# Nanobody variants against an archaeal GON domain-containing protein

The target is a GON domain-containing protein from Archaea.

Target sequence: MKGFSENLIAPCGMNCGICLGFFGYTMSGKKRKSRCIGCNPSGKSCAHLKKFCKKLLKNEIEYCYECSDFPCKQLQKLDSSYRKRYDMSMIENLEYIRDNGMEKFLKNQEEKYKCPKCLGILCVHNGRCYNCNP

Starting nanobody, numbered sequentially along the chain: EVQLVESGGGVVQPGGSLRLSCAASGFTYSIFGEYWYRQAAGIERELIASIFRGGDIDYADSVKGRFTISRDNSENTMYLQMNSLRAEDTGLYYCVKVIRPRGSGLGPYEVWGQGTLVTVSS

Modelled complex:
Amino acid sequence: MKGFSENLIAPCGMNCGICLGFFGYTMSGKKRKSRCIGCNPSGKSCAHLKKFCKKLLKNEIEYCYECSDFPCKQLQKLDSSYRKRYDMSMIENLEYIRDNGMEKFLKNQEEKYKCPKCLGILCVHNGRCYNCNP
Amino acid sequence: EVQLVESGGGVVQPGGSLRLSCAASGFTYSIFGEYWYRQAAGIERELIASIFRGGDIDYADSVKGRFTISRDNSENTMYLQMNSLRAEDTGLYYCVKVIRPRGSGLGPYEVWGQGTLVTVSS
Repeated sequence: MKGFSENLIAPCGMNCGICLGFFGYTMSGKKRKSRCIGCNPSGKSCAHLKKFCKKLLKNEIEYCYECSDFPCKQLQKLDSSYRKRYDMSMIENLEYIRDNGMEKFLKNQEEKYKCPKCLGILCVHNGRCYNCNP
Repeated sequence: EVQLVESGGGVVQPGGSLRLSCAASGFTYSIFGEYWYRQAAGIERELIASIFRGGDIDYADSVKGRFTISRDNSENTMYLQMNSLRAEDTGLYYCVKVIRPRGSGLGPYEVWGQGTLVTVSS
């Protein structure tokens, strides 16, 4: 299994390497016309906060934990939805990166989202391993 | 290891009803979602009914108003009530749960049952 690249980690704390769109699918299970390539700094738009936050769009901050308003209300709303639906917290991810560094975070993510049956990666949105159950 | 077993499939006339059950066994775990999928011959699997964490329910348009997903937490059993069945509902019906075993460091992952066959024919 290849580990996660730092450029897959969105400013909001989402690991795009476990996102359904990165695997090439919509939430309804249909194939997308184009795969999401992540929310790296060079991306024009994102399903999350980057397209709505001027500080991120102007590159004044790279990750939301750098913002004096962290965690802002928009991030809290996104985070609450993901905790409820997917047992994943953007805010906790950002705090982990801030407190432990990106290298440790990526290793933690690799172990957390390892498929229990194979060398594949679990999708956060549906728990599916697209290596053994595409 | 968690194992899911579907039951309640069979042969039924158009307009009839069936109730599918999904029983789970295995280690103690937390549930993050419960789903019914179906698959007709030669077609990709279709997600038809969902209970998300927190209890929100969703249906595919193809079954909305005819099928009802439910859960009995005391028996750890999920159900799919299927009414007004049509020929196009024929297929193999799978229950799926997204789970995490307690004490595990893993993120939640899906577990599938073996499927129960539903045939709607006159």

All structures and effects on binding here are a prediction model's presumably sensible guesses, not measurements.

## Design 1: Y109W

Y109W, in CDR3, is predicted to bind more weakly than the starting nanobody, which remains the baseline. Either ring rests against target P116 and L122, and binder D58 gains a salt bridge to target R85, so the contacts do not explain the loss.

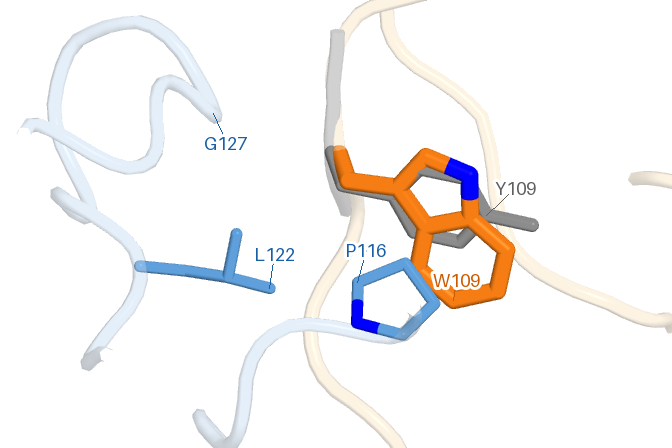
Y109W beside target P116, L122 and G127, with the old side chain gray, the new one orange and target residues blue. Dashes in these pictures mark polar contacts in a single prediction; the text follows the consensus of the predictions, so the two can differ.

## Design 2: G107Y

The CDR3 edit G107Y is predicted to be deleterious. Tyrosine keeps glycine's backbone hydrogen bond to target K112, lies against target Y86, Y113 and V124, and hydrogen-bonds to the Y86 and V124 backbones. Accommodating so large a ring may cost more than these contacts return.

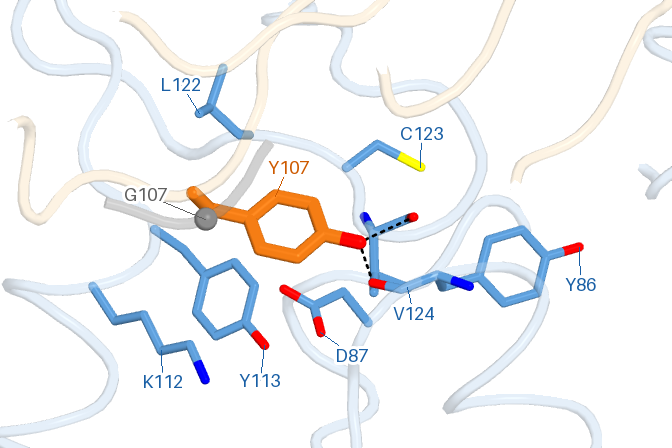
G107Y among target Y86, K112, Y113 and V124.

## Design 3: F32P, R53W and Y109R

With F32P, R53W and Y109R, one in each CDR, the nanobody is predicted to bind much more weakly. In the baseline, F32 touches target D87, R53 bonds to target D87 and the R83 backbone, and Y109 covers target P116 and L122. The variant cannot be placed reliably, and no single edit can be blamed.

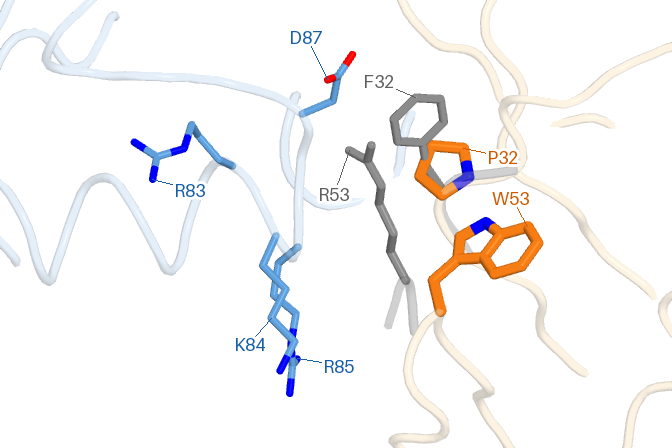
R53W and F32P laid onto the baseline pose, near target R83, R85 and D87.

## Design 4: E110D

E110D, in CDR3, is predicted to be neutral and is not kept. Glutamate engages target G127, R128 and N133, whereas aspartate forms a salt bridge with target K117 in a different pose. The tie therefore says little about whether the shorter acid suits the original site.

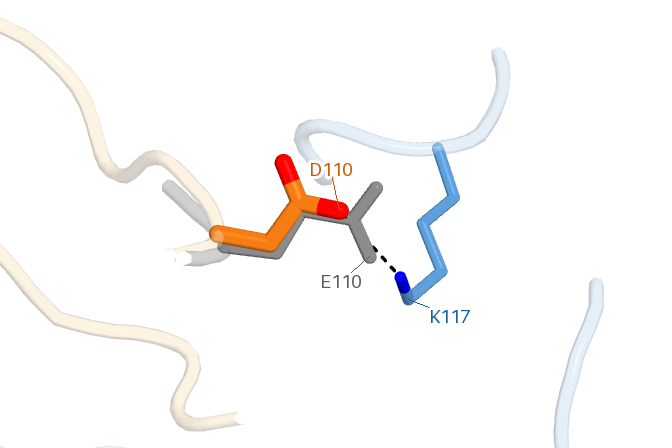
E110D near target K117, with the old binder laid onto the new pose.

## Design 5: F52E

In CDR2, F52E is predicted to be strongly deleterious. Phenylalanine lies against target R85, and the glutamate variant has no dependable pose. An acid could in principle pair with arginine, but this position seems to need a ring's flat surface.

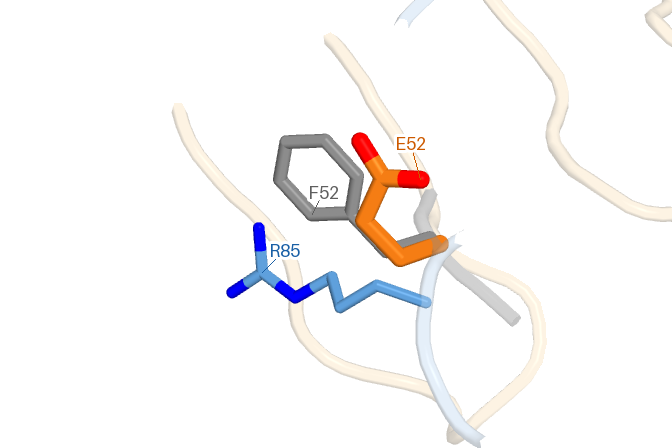
F52E laid onto the baseline pose beside target R85.

## Design 6: L106D

The CDR3 variant L106D is predicted to bind far more weakly. Leucine only grazes target E111, K112, K114 and P116, yet with aspartate no convincing complex emerges. Such light contacts explain little, though a charge near target E111 may be unwelcome.

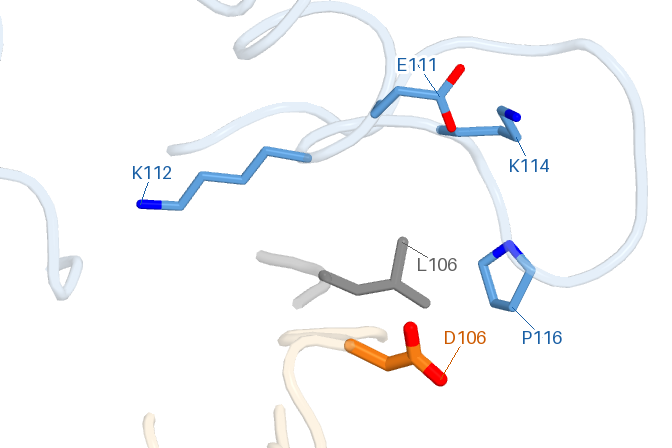
L106D laid onto the baseline pose near target E111, K112, K114 and P116.

## Design 7: G107D

G107D is predicted to be highly deleterious. Glycine hydrogen-bonds to target K112, backbone to backbone, while the variant's placement is uncertain. So close an approach may leave a carboxylate poorly solvated, despite the nearby lysine.

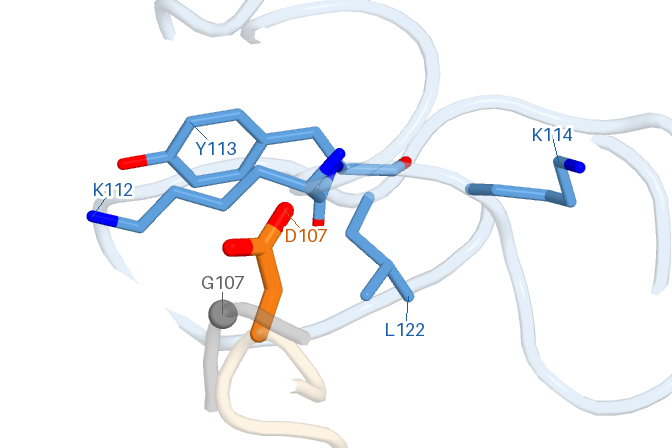
G107D laid onto the baseline pose near target K112, Y113 and L122.

## Design 8: G54D

With G54D in CDR2, the nanobody is predicted to bind more tightly. Glycine merely brushes target K84, but aspartate forms a salt bridge with target R85, and binder R53 settles against target R85 and D87. The acid probably helps by complementing this basic patch without sacrificing an existing side chain. G54D joins the baseline.

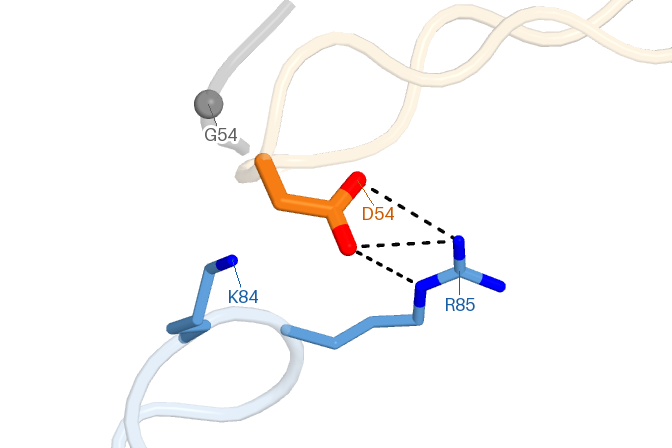
G54D beside target K84 and R85.

## Design 9: R53W

R53W, now as a single edit, is predicted to be strongly deleterious. Arginine hydrogen-bonds to the target's R83 backbone, leans on R85 and pairs with D87. With tryptophan there is no reliable pose, perhaps because a rigid, bulky ring cannot fit where a flexible polar chain does.

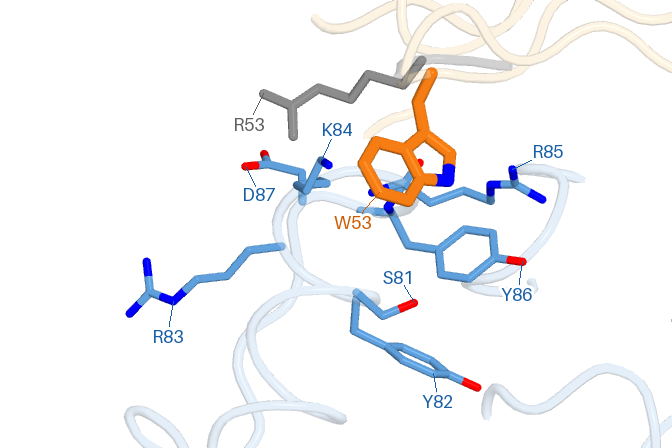
R53W laid onto the baseline pose near target R83, K84, R85 and D87.

## Design 10: F52E, G105T and Y109M

The design combining F52E, G105T and Y109M is predicted to bind much more weakly. It removes the rings facing target R85, P116 and L122, enlarges a CDR3 glycine that skims target K112, and cannot be positioned with confidence. F52E alone is very damaging on the earlier baseline and may suffice here.

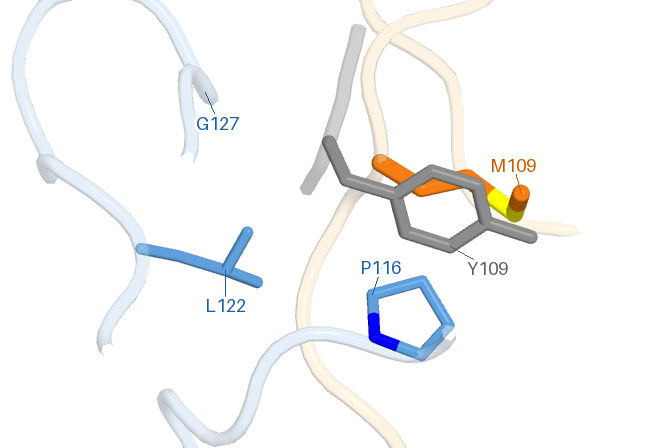
Y109M laid onto the baseline pose beside target P116, L122 and G127.

## Design 11: F32N, D56E and R100Y

Together, F32N, D56E and R100Y are predicted to be deleterious. In CDR1, N32 loses phenylalanine's contact with target D87, while in CDR2, E56 keeps the salt bridge to target R85. In CDR3, Y100 trades a salt bridge to target D87 for packing against target Y86 and D87 and a hydrogen bond to the V124 backbone.

The pose shifts, and binder R102 replaces R53 as a partner of target D87. This reshuffling may be the cost, but the edits cannot be separated.

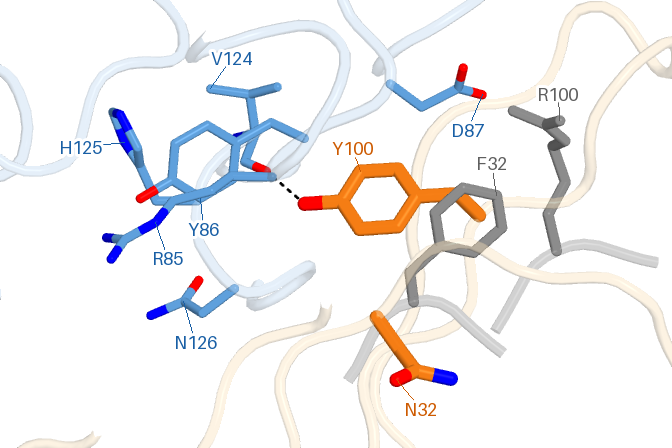
R100Y and F32N near target R85, Y86, D87 and V124.

## Design 12: D54N, G107P and E110D

A nanobody carrying D54N, G107P and E110D is predicted to bind far more weakly. Its pose is unresolved, so we can only reason from the baseline. Asparagine removes the charge facing target R85, proline lacks a backbone NH and may disturb the pairing with target K112, and aspartate shortens the reach toward target R128. Any of these could contribute.

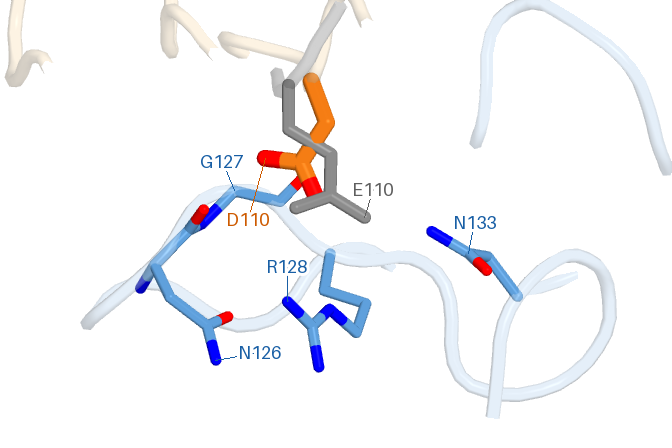
E110D laid onto the baseline pose near target G127, R128 and N133.

## Design 13: E110D on the G54D baseline

On this baseline, E110D alone is predicted to be strongly deleterious. Aspartate keeps the backbone hydrogen bond to target G127 and the local packing, but loses the salt bridge to target R128 and the hydrogen bond to N133. The pose shifts, binder Y37 releases target R128, and binder R100 approaches the like-charged target K112.

Glutamate's length seems necessary at this site. The neutral result in design 4 comes with a different pose, which may compensate for the loss.

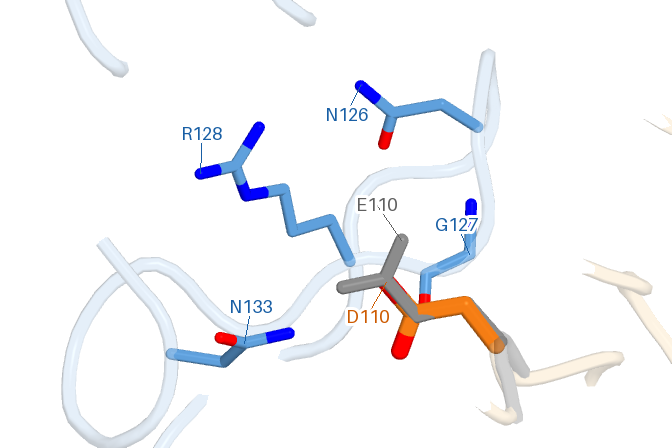
E110D beside target N126, G127, R128 and N133.

## Design 14: R102I, L106S and G107A

The CDR3 edits R102I, L106S and G107A are jointly predicted to be beneficial, and all enter the baseline. Position 102 has no consistent target contact before or after. Leucine 106 lightly touches target E111, K112 and K114, and serine only K112. Alanine 107 preserves the backbone bond to target K112 and adds packing against K112 and Y113. A methyl may fit where tyrosine and aspartate do poorly, although no variant isolates its effect.

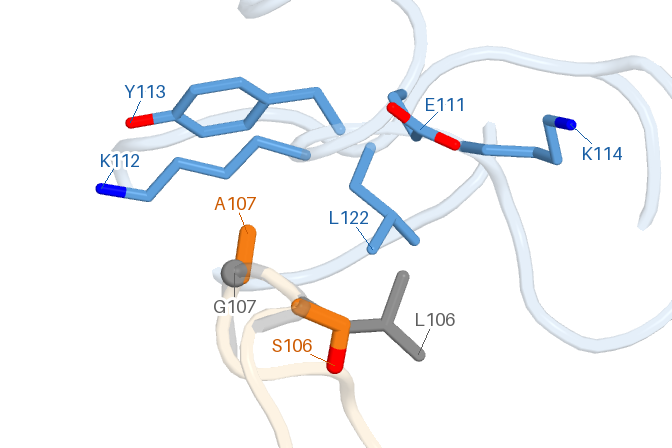
G107A and L106S near target E111, K112, Y113 and K114.

## Design 15: G33Q

With G33Q in CDR1, the design is predicted to bind more tightly and becomes the baseline. Glycine makes no lasting contact, whereas glutamine hydrogen-bonds to the target's R85 backbone and rests against Y86. Binder F32 and D56 gain packing against target R85, while binder R53 leaves target R83 and D87 for K84. The new contacts apparently outweigh those surrendered.

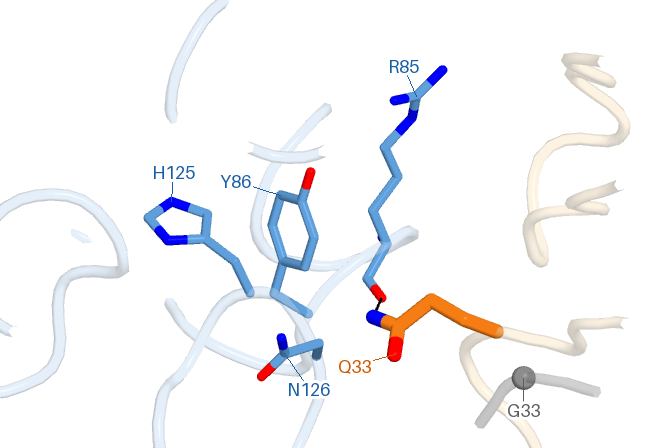
G33Q beside target R85, Y86, H125 and N126.

## The final design: G33Q, G54D, R102I, L106S and G107A

Design 15 is the best overall and is predicted to bind much more tightly than the start, with a confidently modelled interface.

Final sequence: EVQLVESGGGVVQPGGSLRLSCAASGFTYSIFQEYWYRQAAGIERELIASIFRDGDIDYADSVKGRFTISRDNSENTMYLQMNSLRAEDTGLYYCVKVIRPIGSGSAPYEVWGQGTLVTVSS

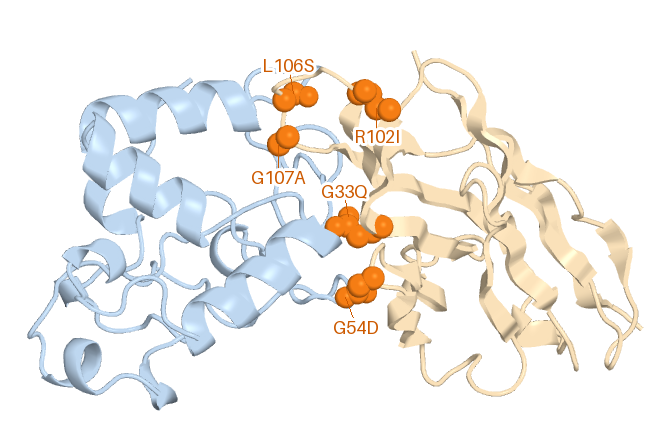
The final complex, with the target pale blue, the binder pale orange and side chains that differ from the start as orange spheres.

## What this target wants from a binder

Around target K84 to D87, the predictions favor a mix of packing and complementary charge. Target R85 takes the binder's aromatic F52 and the acids D54 and D56, while binder Q33 reaches its backbone. Target D87 is met by binder F32 and R100. Binder position 53 does better with arginine than tryptophan, although its salt bridge appears dispensable.

Along CDR3, they favor a small residue at 107 that preserves backbone pairing with target K112, tyrosine at 109 against target P116 and L122, and glutamate at 110, long enough to reach target R128 and N133. Framework Y37 and R45 also bond to that last patch, but are untested.

The predictions argue against acids at binder positions 52, 106 and 107, tyrosine at 107, tryptophan at 53 or 109, and a shorter acid at 110. A nearby positive charge on the target is not enough to justify an acid, which seems to help where it can form a salt bridge while leaving the packing and backbone pairing intact.